# Mutating a helical minibinder against WalR

The binder covers a surface of the transcriptional regulatory protein WalR where a helix with exposed hydrophobic side chains lies beside a proline-containing loop and the start of another helix. It is a 63-residue minibinder that meets this surface with two helices of its own. All structures and effects described here are computed, and none has been confirmed by experiment.

Target sequence: MKKTVLVIDDSAPIRFLLEAMLGKEYAVVSAADGFSALAWLSKGNTADCIVTDLQMPNIDGWELLEHLSGSGLYQDIPVIVLSGYMEANLSELSARFNNVHAFAQKPFDPTELMSTVGRIVSRQYTTV

Starting binder: MDVIELFTPEEREKFEKLAELYLEFREQIPNADPETRKRIKSSMDYIAKILVEMIIKKLEENQ

Computed backbone of the complex, before any changes:
């Protein structure tokens, strides 16, 4: 059974690229903003990993991370952040949100991002 | 027959949006630093593979 990756980015071309990259190995669900992503989760859906942009027009990535990390239902879902901004934001995110497990720069390298997703998702197999 | 006529509306939108992204990335190369340029070229290569795969699949389906 394929693991599920929830991809959140306001750019349709980026969502299509991420779907094509990850869809060979994962069940990919994409959302155009944080509100749509939270709505999908609230219907009882689950994800094994979330890949999200920080800069989105309605609910930005910081607001989304606050909702995810503050929820007993979603706080354990590992998050990979896609960011065009560097260093200070990444350190702040890691210190603020325990569910942020990795970062990738935009524009991203597809091979490196797919490797990061694989590493994060495979950690869920380590206990047994 | 033009291969674009074989695409569904959903496939055509995906193809066109990915082609647009490829061109946008190409425009960024002259002003990008070396590390950013490597990531851009890697993404462009991946997009090109996707676009070619979509075309080949449609041509094979219409054999």

In binder helix 1, E13, K14, K17 and L18 surround target F16, while L21 lies against target P13, I14 and L17. Binder F25, with T36, R39 and I40 from helix 2, gathers around P107 in the target loop. Further along helix 2, S42 and S43 hydrogen-bond to that loop, Y46 covers target M21, P110 and M114, and I47 and I50 touch target L17 and A20, respectively.

Each mutant is made from the parent, meaning the best design so far, and is compared with it. All mutations are in the binder.

## The target helix and the neighboring aspartate

E13M+S42V gives a predicted loss, and the starting design stays the parent. M13 touches target F16 as the glutamate does. V42 gives up the serine's hydrogen bond to target D109 and instead rests against D109 and P110. A branched, nonpolar group beside a carboxylate may be a poor match, but the methionine could also be responsible.

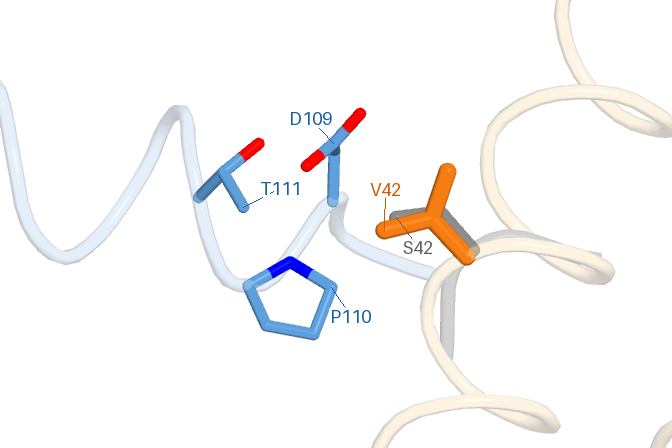
S42V beside target D109, P110 and T111, with the old side chain in gray, the new one in orange and target residues in blue. In every panel, a dashed line is a polar contact in that particular model; the text follows the consensus of the predictions, so the two can differ.

With L21F, the modelled interaction gets weaker, so leucine stays. Leucine reaches target P13, I14 and L17, whereas phenylalanine keeps P13 and I14 but misses L17. Binder E13 also loses touch with target F16. The rigid, flat ring probably fits this hydrophobic patch less well and may shift the binder helix.

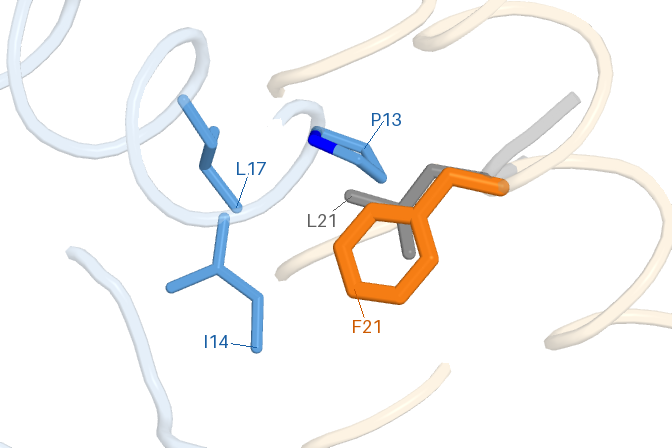
L21F with target P13, I14 and L17.

S42A leaves the predicted interaction about the same and is not carried forward. Alanine remains in contact with target D109 but cannot hydrogen-bond to it through its side chain. That bond therefore seems to add little, and its removal alone is unlikely to explain the result for E13M+S42V.

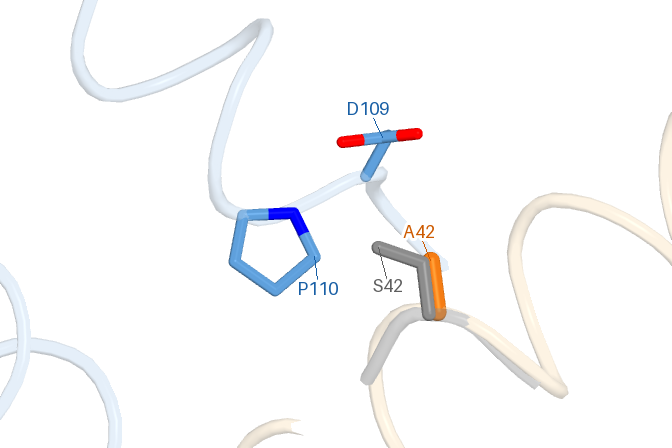
S42A with target D109 and P110.

The K14R mutant is expected to be a stronger binder and becomes the parent. Arginine keeps the lysine's contact with target F16 and adds a salt bridge to target E19. Both side chains are positive, so the advantage probably comes from geometry: arginine reaches further and offers a broad hydrogen-bonding group to the carboxylate while still lying against the aromatic ring.

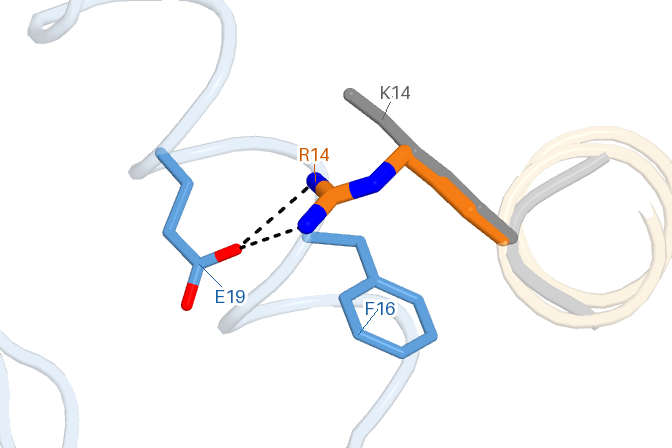
K14R with target F16 and E19.

## The binder's outer surface and the contacts around target P107

A19E+E35D is computed to be neutral, and neither mutation is kept. The first adds a negative charge to helix 1, and the second shortens an acidic side chain in helix 2. Neither position has a consistent contact with WalR before or after, which fits the lack of effect.

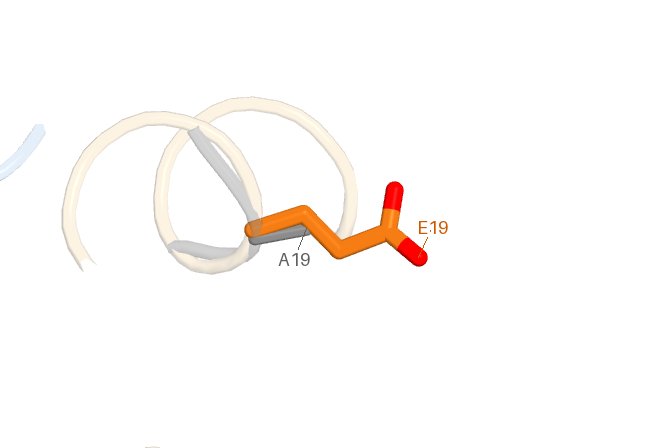
A19E, with no target residue near enough to be drawn.

F25Y+I40Q brings a predicted gain, and both mutations join K14R in the parent. The old and new side chains at both positions lie against target P107. Tyrosine retains the aromatic ring, generally a good partner for proline, and adds a hydroxyl, while glutamine replaces a branched hydrocarbon with a flexible amide. More polar groups may suit a partly exposed loop, but the contacts do not explain the gain, and neither mutation can be credited separately.

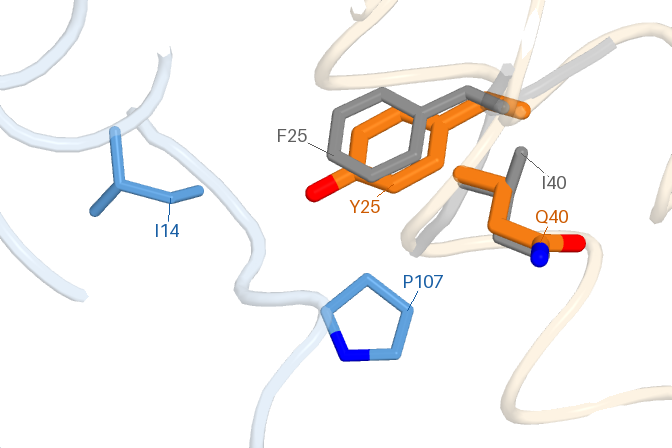
F25Y+I40Q with target I14 and P107.

## The rim of the target helix and the binder's N-terminal loop

For E13P+E53N, the result is a large predicted loss, and the pair is dropped. In the parent, E13 touches target F16 and E53 forms a salt bridge with target K24. The mutant cannot be placed reliably on WalR, so its contacts are unknown. Proline may distort helix 1, and the shorter, neutral asparagine cannot make a salt bridge. Either change, or both, could matter.

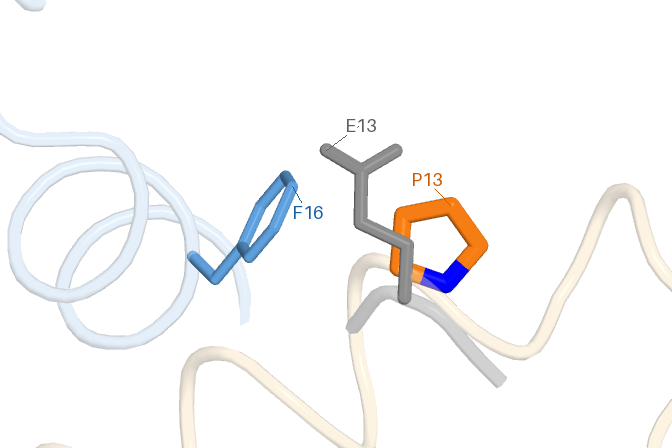
E13P near target F16, with the mutant laid onto the parent's pose.

E20P is computed to be strongly unfavorable and is discarded. The glutamate only grazes target P13, yet the mutant has no dependable bound arrangement. So marginal a contact is unlikely to account for this, and the backbone is the more plausible cause. Proline lacks the amide hydrogen needed within a helix, and here it falls between binder K17 and L21, in the stretch that lies against the target helix.

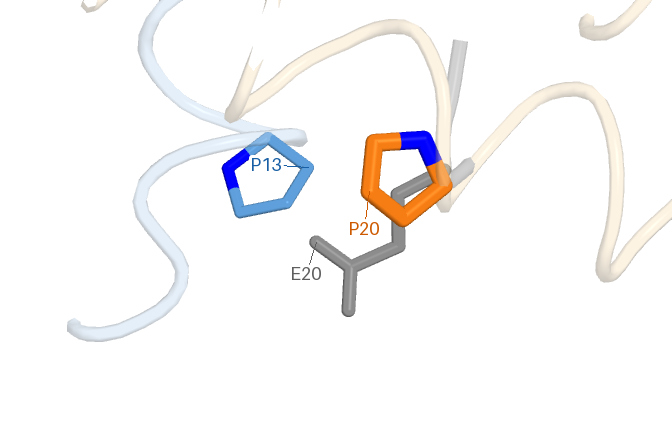
E20P near target P13, superimposed on the parent's pose.

T8N makes no appreciable difference to the modelled interaction, so the parent keeps threonine. The position lies in a binder loop ahead of the contacting part of helix 1. Both side chains are small and polar, and neither engages the target in a lasting way.

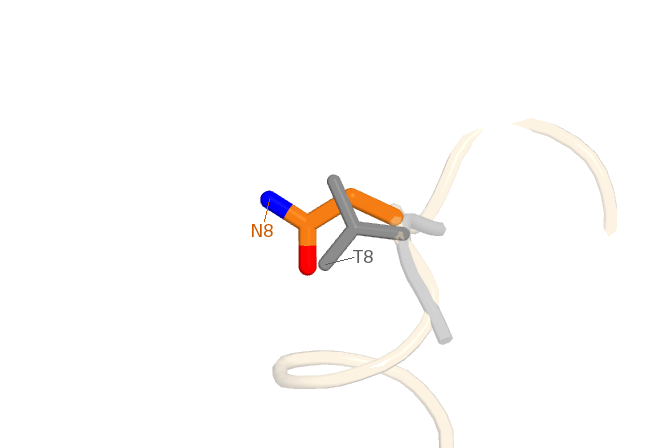
T8N, with no target residue within drawing range.

K17F+T36V is expected to be a weaker binder and is set aside. F17 keeps the lysine's contacts with target P13 and F16 and extends to A12. V36 stays against target P107 and also reaches Y85, while binder R39 gains a hydrogen bond to target Q105. The added contacts do not explain the loss. Both mutations replace a polar side chain with a nonpolar one, which may be costly at the rim, but this pair does not separate their effects.

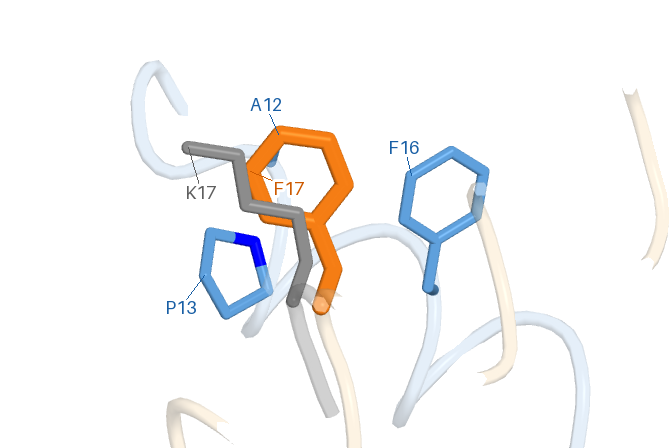
K17F with target A12, P13 and F16.

## The serines facing the target loop and the far end of helix 1

S42A, now made in the parent carrying K14R+F25Y+I40Q, is again computed to be neutral and is not adopted. As before, the hydrogen bond to target D109 gives way to simple contact with the alanine. Agreement across the two backgrounds supports the view that this hydroxyl is dispensable.

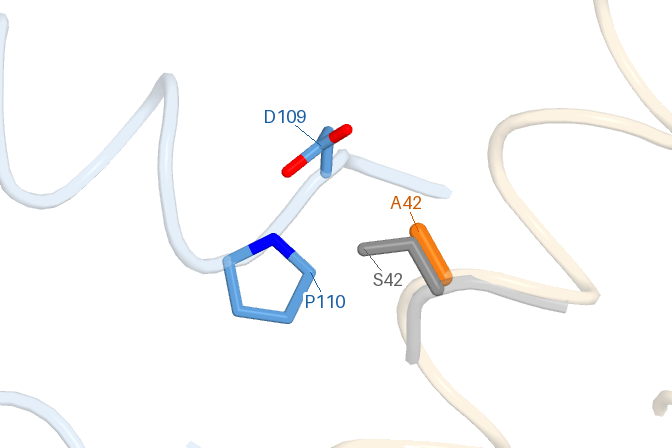
S42A beside target D109 and P110.

Predicted binding is essentially unchanged by I29V, and isoleucine remains. The mutation trims a carbon from a branched side chain late in helix 1. Neither residue is in regular contact with WalR, and the binder appears to tolerate the smaller size.

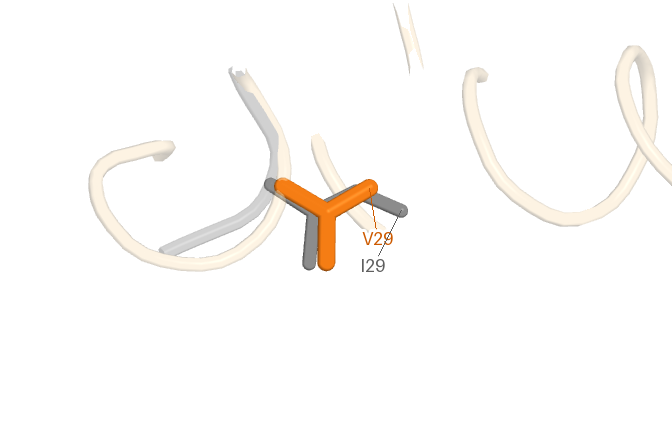
I29V, with no target residue close enough to show.

S43I makes the modelled interaction much weaker and is rejected. The parent's serine hydrogen-bonds to the backbone of target F108 and sits against P110, whereas the mutant yields no trustworthy binding mode. Isoleucine removes the hydroxyl and adds branched bulk where helix 2 comes close to the target backbone. Crowding, perhaps together with an unsatisfied backbone group, is a likely explanation.

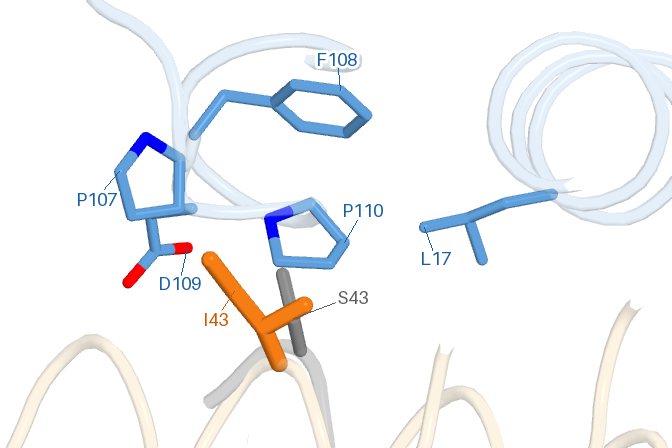
S43I laid onto the parent's pose, among target L17, P107, F108, D109 and P110.

## The side chains around target F16

K17I+S43T produces a predicted loss, leaving the parent as it is. I17 touches target A12 in addition to P13 and F16. T43 preserves both the hydrogen bond to the target F108 backbone and the contact with P110. Elsewhere, however, binder E13, L21 and I47 lose their respective contacts with target F16, I14 and L17. Both new side chains branch close to the backbone and may alter how the helices sit, though the share of each is unknown.

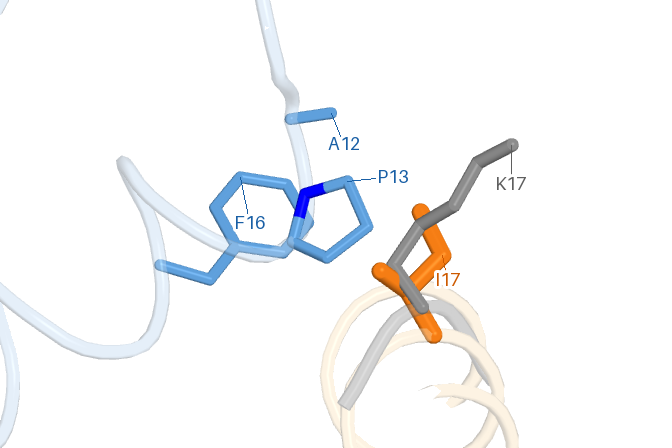
K17I with target A12, P13 and F16.

R14Y+E53Q is computed to be unfavorable and is not retained. Tyrosine still lies against target F16 and forms hydrogen bonds to the backbone of F16 and A20, but the salt bridge to E19 is gone. Q53 loses the salt bridge to target K24 and finds no stable partner in its place. The new hydrogen bonds apparently do not compensate for the missing charge pairs, although the loss cannot be assigned to either position.

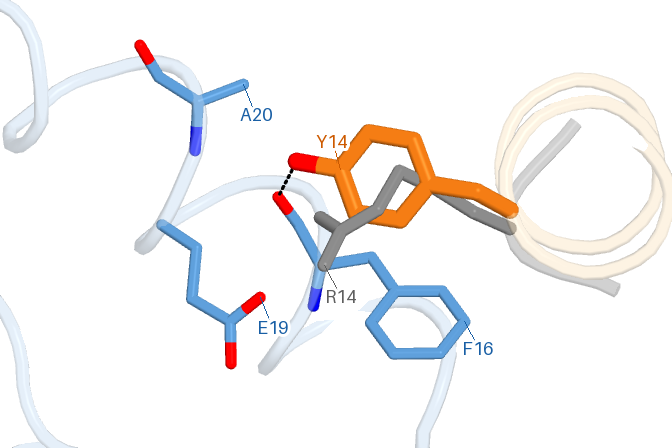
R14Y with target F16, E19 and A20.

The L18F+L21V mutant is expected to be a far weaker binder, and both leucines stay. F18 keeps target F16 and L17 and adds A20, but the shorter V21 retains only P13, losing I14 and L17. In helix 2, I50 separates from target A20 and E53 loses its salt bridge to target K24. Valine may leave the hydrophobic center underfilled while the larger ring displaces helix 2. Added bulk at one position does not appear to make up for its removal at the other.

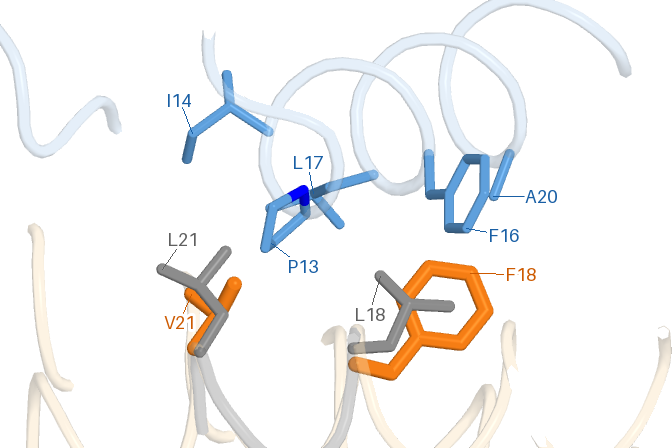
L18F+L21V with target P13, I14, F16, L17 and A20.

With K17F alone, the modelled interaction gets weaker, and the parent keeps lysine. The ring again adds target A12 to the contacts with P13 and F16, so this mutation is enough to cause a predicted loss without T36V. Every mutant with a hydrophobic residue here reaches A12 and fares worse. The contacts give no clear reason, but lysine may suit this edge because its flexible hydrocarbon chain can lie on the target while its charged tip stays in water.

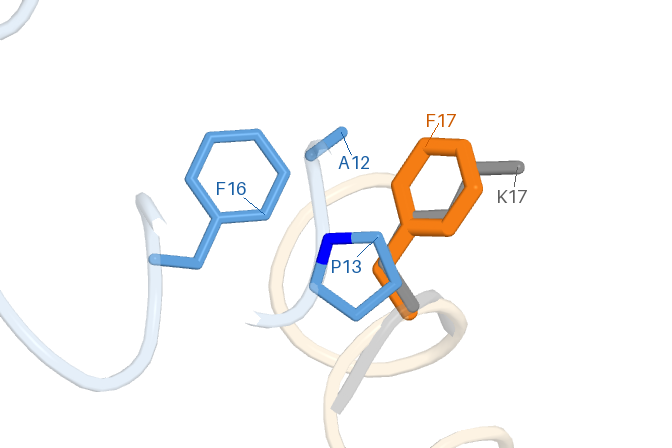
K17F beside target A12, P13 and F16.

## The whole interface

The best design carries K14R+F25Y+I40Q and shows a large predicted gain over the start, with a confidently modelled interface.

Final binder: MDVIELFTPEERERFEKLAELYLEYREQIPNADPETRKRQKSSMDYIAKILVEMIIKKLEENQ

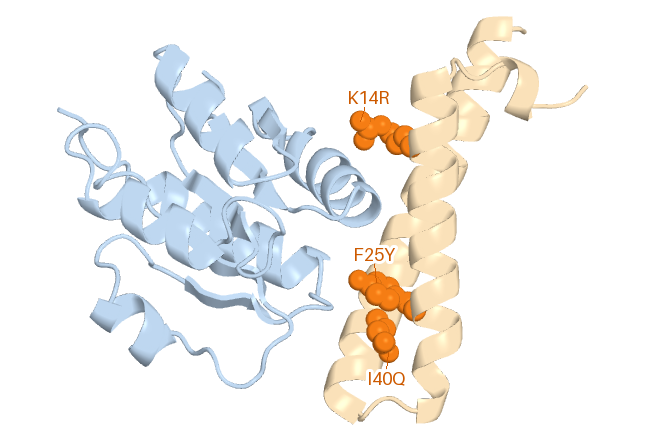
The final complex, with WalR in pale blue, the binder in pale orange and the side chains that differ from the start as orange spheres.

Against the WalR helix, the predictions favor a hydrophobic center of matching shape. Binder L18 and L21 together cover target P13, I14, F16 and L17, and both mutants that replace L21 lose its contact with L17 and fare worse. Binder Y46, I47 and I50 extend this nonpolar surface, though no mutant tests them. Around the center, the favored design has long, charged side chains: R14 lying against target F16 and pairing with E19, K17 beside target P13 and F16, and E53 opposite target K24. Single mutations support R14 and K17, whereas E53 is changed only in pairs.

At the target loop, the predictions favor binder Y25 and Q40 together around target P107, alongside T36 and R39. Binder position 43 appears to need a small side chain that can hydrogen-bond to the target backbone, with serine the best of those tried. Position 42 accepts either serine or alanine, and the changes tried at the noncontacting positions 8, 19, 29 and 35 have little computed effect.

The predictions argue against proline within helix 1, bulk at position 43, hydrophobic replacements for K17, resizing the central leucines and removing the flanking salt bridges. Touching more of WalR is not enough by itself, since several mutants add contacts and are still expected to bind more weakly.